The target is a bacterial type II toxin-antitoxin system HicA family toxin: MRMPRDISGSELTKLLNKFGYVSIRQTGSHIRLTTQQNGEHSITIPYHNPLRVGTLSAILADVANHLGFTKDELMRKLFEE

The starting antibody Fv, its heavy (H:) and light (L:) chains each numbered sequentially, is: VH: QVQLQESGPGLVKPSETLSLTCTVSGFSIDSRPIHWVRQAPGKGLEWLGVIYSDGDIYYNTPFTSRLTISVDTSKNQFSLKLSSVTAADTAVYYCAREYVGYLDHWGQGTLVTVSS VL: EIVLTQSPDFQSVTPKEKVTITCRASQSVDNELHWYQQKPDQSPKLLIKHASKLQSGIPSRFSGSGSGTDFTLTINSLEAEDAATYYCQQSESDLYTFGQGTKLEIK

Here is the predicted structure of the unmutated complex.
Amino acid sequence: MRMPRDISGSELTKLLNKFGYVSIRQTGSHIRLTTQQNGEHSITIPYHNPLRVGTLSAILADVANHLGFTKDELMRKLFEE
Amino acid sequence: QVQLQESGPGLVKPSETLSLTCTVSGFSIDSRPIHWVRQAPGKGLEWLGVIYSDGDIYYNTPFTSRLTISVDTSKNQFSLKLSSVTAADTAVYYCAREYVGYLDHWGQGTLVTVSS
Amino acid sequence: EIVLTQSPDFQSVTPKEKVTITCRASQSVDNELHWYQQKPDQSPKLLIKHASKLQSGIPSRFSGSGSGTDFTLTINSLEAEDAATYYCQQSESDLYTFGQGTKLEIK
């Protein structure tokens, strides 16, 4: 799957909720999410502005690694399902 | 509620520049890619180009020398300019909003006729 | 450039029958293939996204299938209001393309 453009941190936060990621703190322009699915994992993302493709890619790779997906599998589950 | 509206002159003379605007509402102007698509009378859809929120722009190959796409965030407007027009550029012009590859909202379109 | 070739270009169809329209890509587009309906004097309307996902508000008689290079739009029990032109569109490339269109008319 091709890397999507113009996805904001707030949209990504909503999408990641299907894998148990919930907000635990927002400081300035960033939000910290944590999940208990497949063990505890936390990420910090820029919230309001569209994510740079490299930033989105790195976040998705980190989440996919934690959940036991390839990045492509995770992307399909978030954007195509 | 998401809306896109194209506007511009209905008639343009050959060799001149076609200039259109797309005014958007119901979403942040810099939160989604905006595409331009045209359709000659009785013909299919032809993709012209896209502008992304970071300022990246892609043009369909035949148009790279004649087409300029831009944005004015203070006016909630996207713009299209097509130079050196001929009768082959007569078409309905649409702007459309993208989400993850598909065009989920379209303007109603505006007809531009290129004629002497 | 990724060329999308639709088949047929035109089809005259009987209400309540099943209709199949195909879209073939010149190279793999994975599932980055979307379908639109356009009625006369109207803007295109999104029907199917990512090959098989039905857009909100679209009747369930519409479905899509395929991946890679070969894609199908199916109308299962055609209705009179489905007379329109149908387009596929790919988003795998930075340069988007549309198929040439398939016009459906009612017999």

All structures and changes in binding described here are computed predictions, and none has been tested by experiment.

## Variant 1: H:D54E/L:E32Y

The pair H:D54E/L:E32Y is predicted to bind far more weakly than the start, which remains the working design. In CDR-H2, H:D54 forms a salt bridge with target R5, while L:E32 in CDR-L1 sits near the like charge of target E80. Glutamate keeps the first charge but extends its reach, and tyrosine trades the second for a bulky ring. The variant cannot be placed reliably on the target, so crowding is only a guess, and either replacement could be responsible.

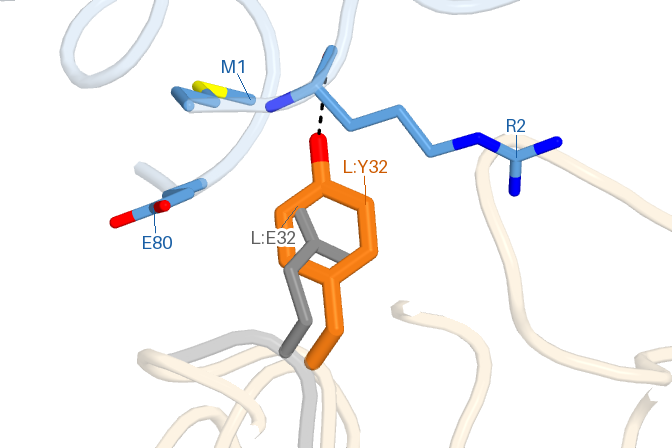
L:E32Y is shown with the old side chain in gray, the new one in orange, and target M1, R2 and E80 in blue. In every panel, a dashed line is a polar contact in that particular model; the discussion ignores those that don't recur across predictions.

## Variant 2: H:S31A

With H:S31A, predicted binding is essentially unchanged. This CDR-H1 serine only grazes target D6 and P50, and alanine keeps a faint contact with D6. The hydroxyl therefore seems to contribute little. The working design retains serine.

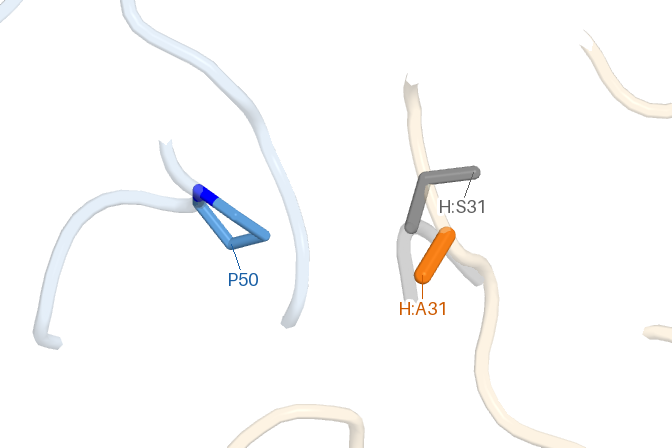
H:S31A is shown beside target P50.

## Variant 3: H:D56T

H:D56T is predicted to bind about as tightly as the working design and is not kept. The CDR-H2 aspartate lies against target R5 and forms a salt bridge with it, whereas the neutral threonine hardly reaches it. A salt bridge can thus be dispensable, perhaps because R5 has another acidic partner in H:D54.

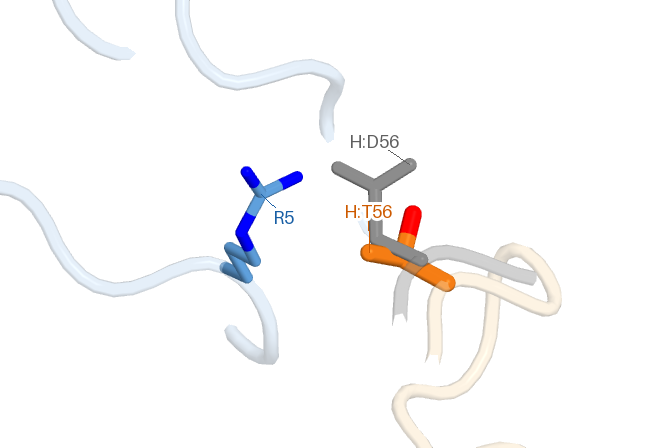
H:D56T is shown with target R5.

## Variant 4: L:D30M/L:E32Q

Much weaker binding is predicted for L:D30M/L:E32Q, and the pair is dropped. L:D30 hydrogen-bonds to the backbone of target M1 and forms a salt bridge with target R76, though it also lies near the target's acidic D72. Neutralizing both CDR-L1 positions might ease repulsion from D72 and E80, but methionine cannot reproduce the aspartate's polar contacts. No dependable complex emerges to show which replacement does the damage.

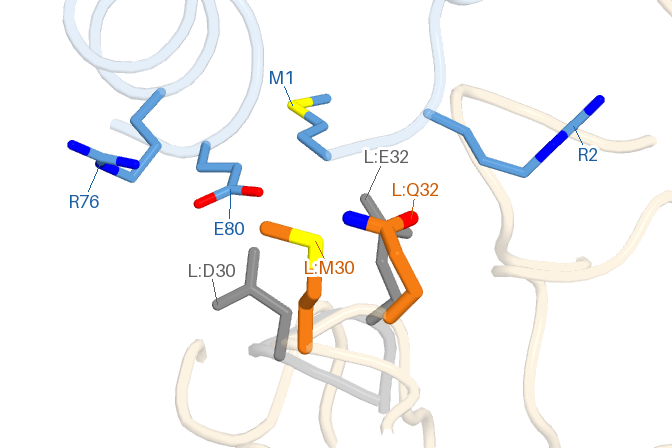
L:D30M/L:E32Q appears with target M1, R2, R76 and E80.

## Variant 5: H:P33K/H:Y52D

H:P33K/H:Y52D is predicted to bind far more weakly, leaving the working design as it is. H:P33 in CDR-H1 rests against target D6, and H:Y52 in CDR-H2 against target R5. On paper each replacement offers its neighbor an opposite charge, yet the model finds no convincing bound arrangement. The rigidity of proline or the broad face of tyrosine may matter more here than charge pairing.

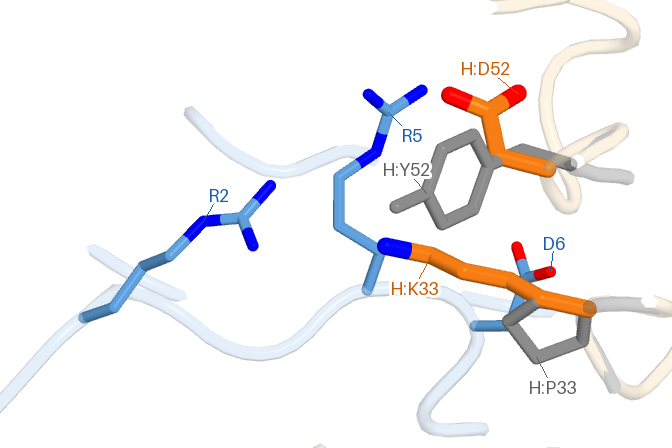
H:P33K/H:Y52D is laid onto the earlier design's pose, with target R2, R5 and D6.

## Variant 6: H:Y102R/L:K53S

H:Y102R/L:K53S is predicted to bind more tightly and becomes the working design. In CDR-H3, H:Y102 has no stable contact with the target, but arginine hydrogen-bonds to the backbone of target F79 and E81. Its long, positive side chain carries several hydrogen-bond donors, which plausibly suits this acidic C-terminus. In CDR-L2, serine replaces the lysine's packing against target E80 with a hydrogen bond.

The interface also shifts elsewhere. H:D30 gains a backbone hydrogen bond to target N49, H:R32 a salt bridge with target D6, and H:Y58 a hydrogen bond to target R5. Meanwhile H:S53 loses both hydrogen bonds to D6, and L:D30 its salt bridge with target R76. The net gain cannot be assigned to either replacement alone.

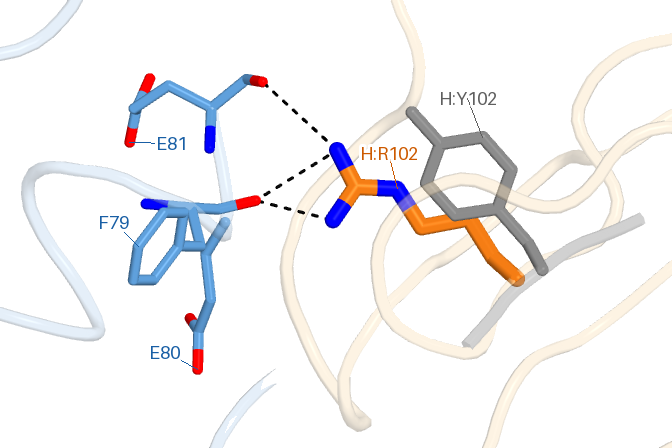
H:Y102R is shown with target F79, E80 and E81.

## Variant 7: L:S91E

The single replacement L:S91E is predicted to weaken binding sharply, so serine stays. This CDR-L3 residue makes a backbone hydrogen bond to target R2. An acid beside an arginine looks attractive, but the variant has no trustworthy placement. Possibly the longer side chain does not fit where the backbone approaches R2 so closely.

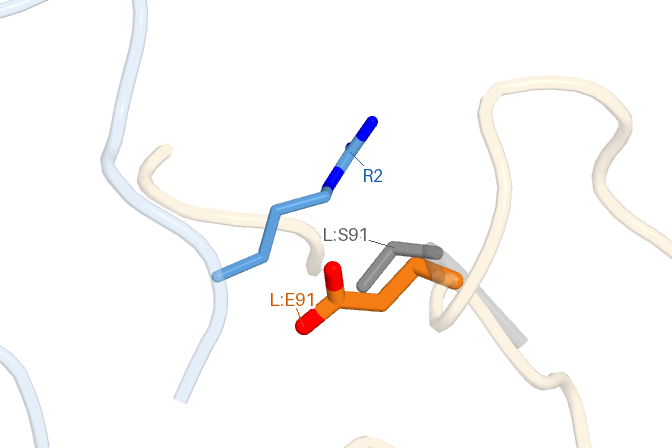
L:S91E is shown beside target R2.

## Variant 8: H:R102Q/L:S93K

H:R102Q/L:S93K is predicted to bind more weakly and is set aside. Glutamine, shorter than arginine and uncharged, loses the hydrogen bonds to the backbone of target F79 and E81. In CDR-L3, L:K93 keeps the serine's backbone hydrogen bond to target R2. Elsewhere H:D56 gains packing against target R5, but the H:D30 bond to target N49 and the H:R32 salt bridge with target D6 disappear. The contacts point toward the lost arginine, although a cost from the lysine cannot be excluded.

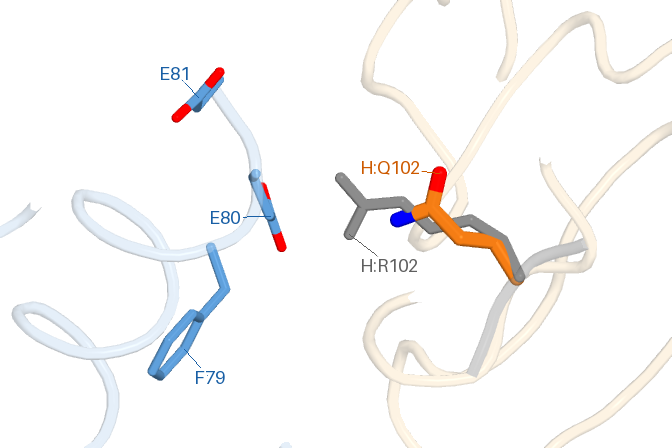
H:R102Q appears with target F79, E80 and E81.

## Variant 9: L:H50R

With L:H50R, the Fv is predicted to bind much more weakly, and histidine is retained. This CDR-L2 residue nestles against target M1 and E80, where the two ends of the target chain meet. Arginine could in principle pair with E80, but no reliable complex is obtained. A compact ring may fit this junction better than a long, charged side chain.

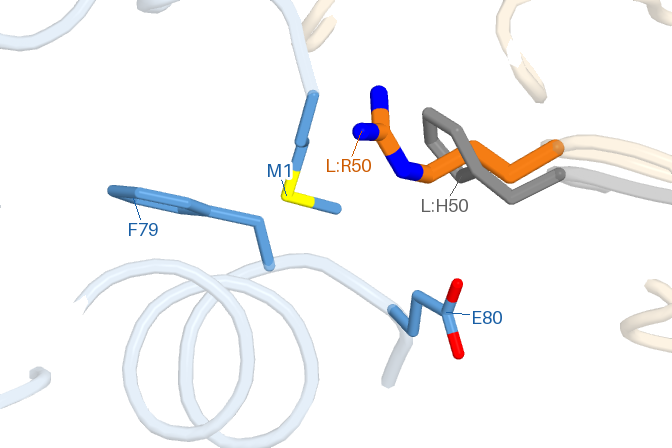
L:H50R is shown with target M1, F79 and E80.

## Variant 10: L:E92D/L:D94Y

Predicted binding falls steeply with L:E92D/L:D94Y, and neither replacement is kept. Within CDR-L3, L:E92 only brushes target R2, while L:D94 forms a salt bridge with it. The first replacement shortens an acid, and the second exchanges one for an aromatic ring. Losing the salt bridge is the likelier cause, but the modeled complex is too uncertain to confirm it.

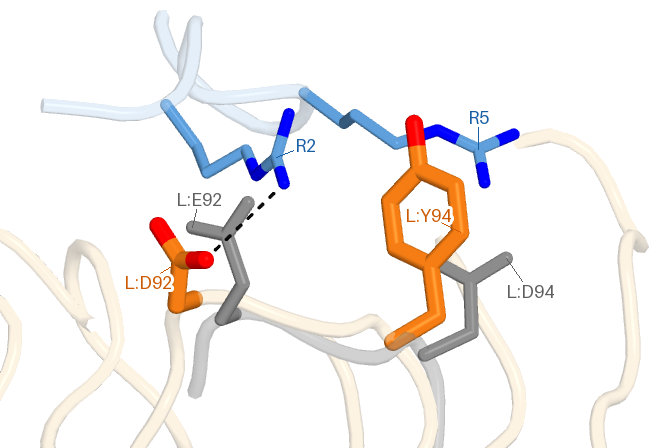
L:E92D/L:D94Y is shown with target R2 and R5.

## Variant 11: H:S53M

H:S53M is predicted to bind more tightly and joins the working design. Having lost its bonds to target D6 in variant 6, this CDR-H2 serine only skims target N49 and P50. Methionine reaches D6 and packs against it, suggesting that a longer, flexible side chain fills space the serine leaves empty. H:R32 also gains packing against D6, and L:N31 against target M1. H:R102 gives up its bond to target E81 but keeps the one to F79.

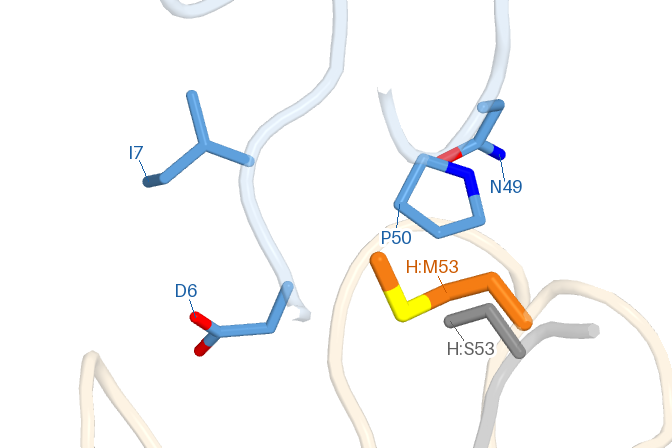
H:S53M appears among target D6, I7, N49 and P50.

## Variant 12: H:R102Y

The reversion H:R102Y is predicted to bind far more weakly, so arginine stays. It removes the side chain that hydrogen-bonds to the backbone of target F79, and the Fv no longer settles into a credible position. This isolates the arginine's value in the working design. Because the starting design does dock with tyrosine here, the interface may have come to depend on arginine as other positions changed.

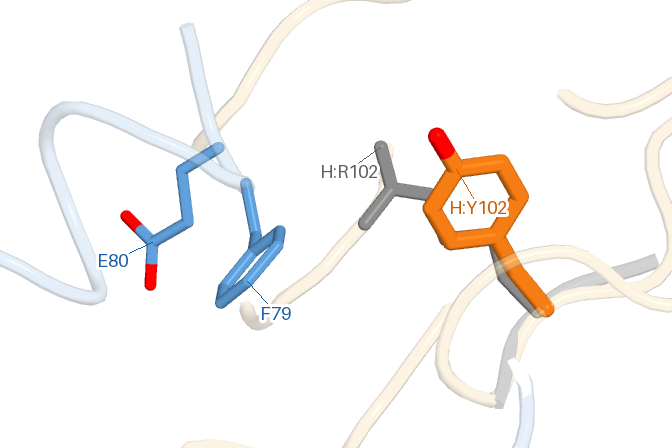
H:R102Y is shown with target F79 and E80.

## Variant 13: H:D54L/L:D94E

For H:D54L/L:D94E, the prediction is much weaker binding, and the working design stands. By now H:D54 rests against target P50, and L:D94 forms salt bridges with both target R2 and R5. Leucine adds nonpolar bulk, while glutamate moves the negative charge outward, perhaps out of register with the arginines. Without a well-defined complex, the two effects cannot be separated.

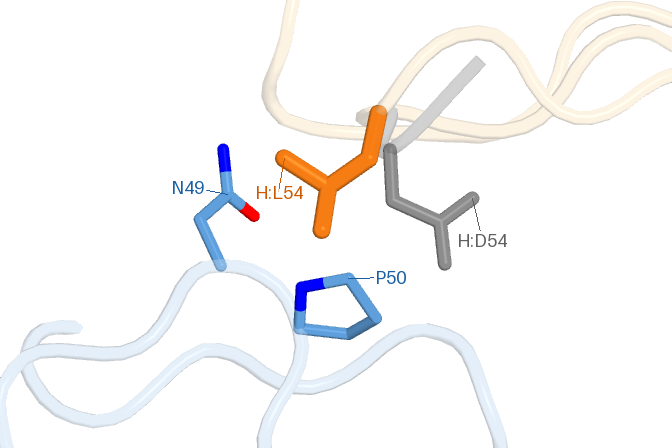
H:D54L is laid onto the earlier design's pose, with target N49 and P50.

## Variant 14: H:S31K

H:S31K is predicted to bind more weakly and is not adopted. The serine lightly touches target D6 and E11, and lysine makes equally marginal contact with target D6 and N49. The clearer change is next door, where H:R32 loses its packing and salt bridge with D6. Since alanine is tolerated in variant 2, the likely problem is added length or positive charge beside that arginine.

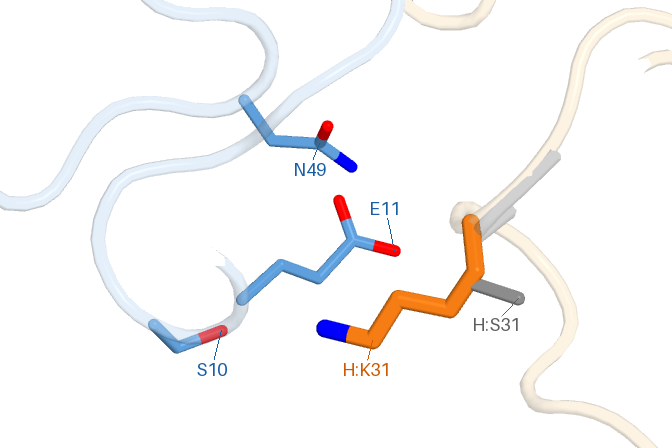
H:S31K is shown with target S10, E11 and N49.

## Variant 15: H:Y99M

An Fv carrying H:Y99M is predicted to bind far more weakly, so tyrosine remains. This CDR-H3 residue packs against target I7. Methionine is also hydrophobic, but it lacks the flat, rigid ring and the hydroxyl. Shape may therefore be important here, although the variant yields no dependable contacts to inspect.

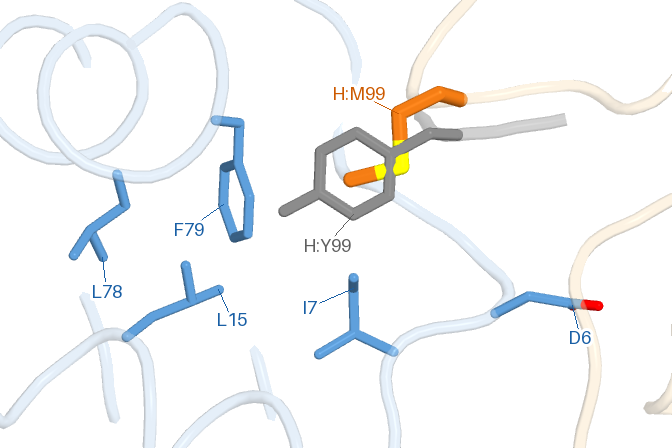
H:Y99M appears with target D6, I7, L15, L78 and F79.

## Variant 16: L:E32D

L:E32D is predicted to bind more tightly and is carried forward. At this stage the glutamate packs against target R2 and hydrogen-bonds to its backbone. Aspartate preserves both contacts and adds packing against target M1, while neighboring L:N31 gains a hydrogen bond to the M1 backbone. The same charge on a shorter side chain seems to let CDR-L1 fit more closely around the target's N-terminus.

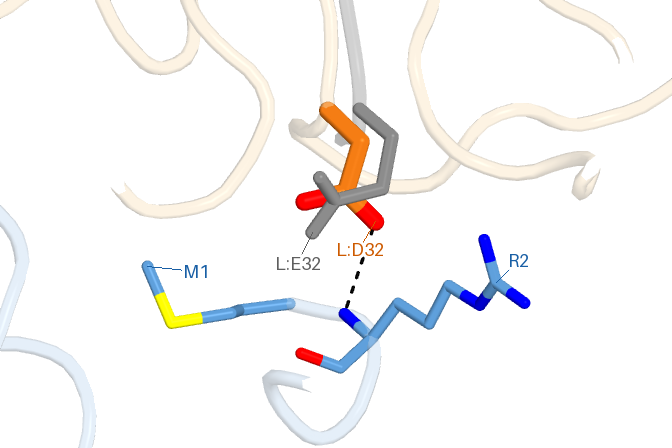
L:E32D is shown with target M1 and R2.

## Variant 17: H:D54S

Weaker binding is predicted for H:D54S, and aspartate is kept. H:D54 lies against target P50, whereas the smaller serine makes no lasting contact with the target. The lost packing may explain the cost. Size alone is an unsafe guide, though, since the larger glutamate and leucine also fare poorly here, albeit in paired replacements.

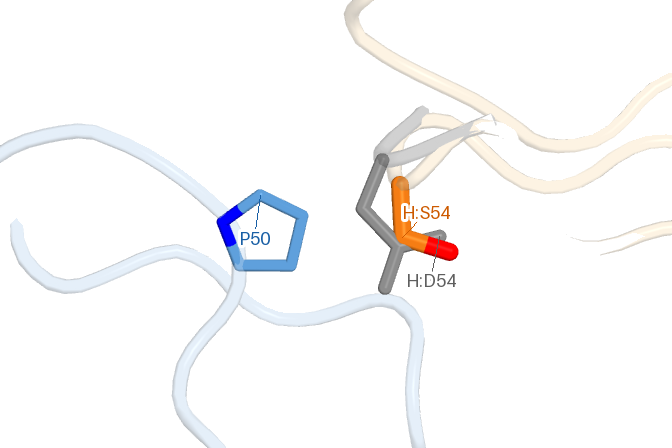
H:D54S is shown beside target P50.

## The final design

The best design overall is variant 16, which carries H:S53M/H:Y102R/L:E32D/L:K53S. It is predicted to bind far more tightly than the start, and its interface is modeled with confidence.

Its sequence is: VH: QVQLQESGPGLVKPSETLSLTCTVSGFSIDSRPIHWVRQAPGKGLEWLGVIYMDGDIYYNTPFTSRLTISVDTSKNQFSLKLSSVTAADTAVYYCAREYVGRLDHWGQGTLVTVSS VL: EIVLTQSPDFQSVTPKEKVTITCRASQSVDNDLHWYQQKPDQSPKLLIKHASSLQSGIPSRFSGSGSGTDFTLTINSLEAEDAATYYCQQSESDLYTFGQGTKLEIK

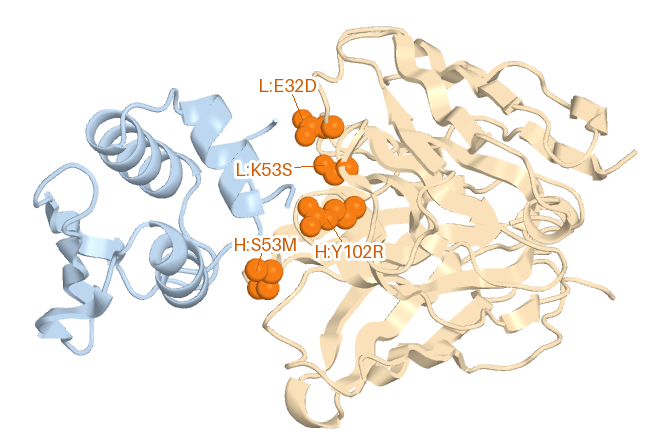
The whole final complex shows the target in pale blue, the binder in pale orange, and side chains that differ from the start as orange spheres.

## What this target wants from a binder

The predictions favor a close fit along the target's N-terminal loop, M1 to I7. Short acids suit its basic portion, with L:D32 against M1 and R2, and L:D94 bridging R2 and R5. The serines L:S91 and L:S93 add backbone hydrogen bonds to R2, and the aromatic H:Y52 and H:Y58 meet R5. Target D6 is served by the positive H:R32, which also pairs with target E11, and by packing from H:P33 and H:M53. The ring of H:Y99 and the nonpolar H:V100 cover target I7.

At the target's C-terminus, the models favor a long hydrogen-bond donor, H:R102, reaching the F79 backbone, with the compact L:H50 and polar L:S53 beside E80. Aspartate remains the preferred residue at H:54, against target P50.

The predictions argue against longer, charged side chains at H:31, L:50 and L:91, even with an opposite charge nearby, and against giving up H:Y99 or H:R102. Replacing H:P33, H:Y52, L:D30 or L:D94, or removing the acid at L:32, also looks risky, though that evidence comes only from pairs. Overall, they favor extending underused positions toward the target and adjusting side-chain length while preserving the central contacts.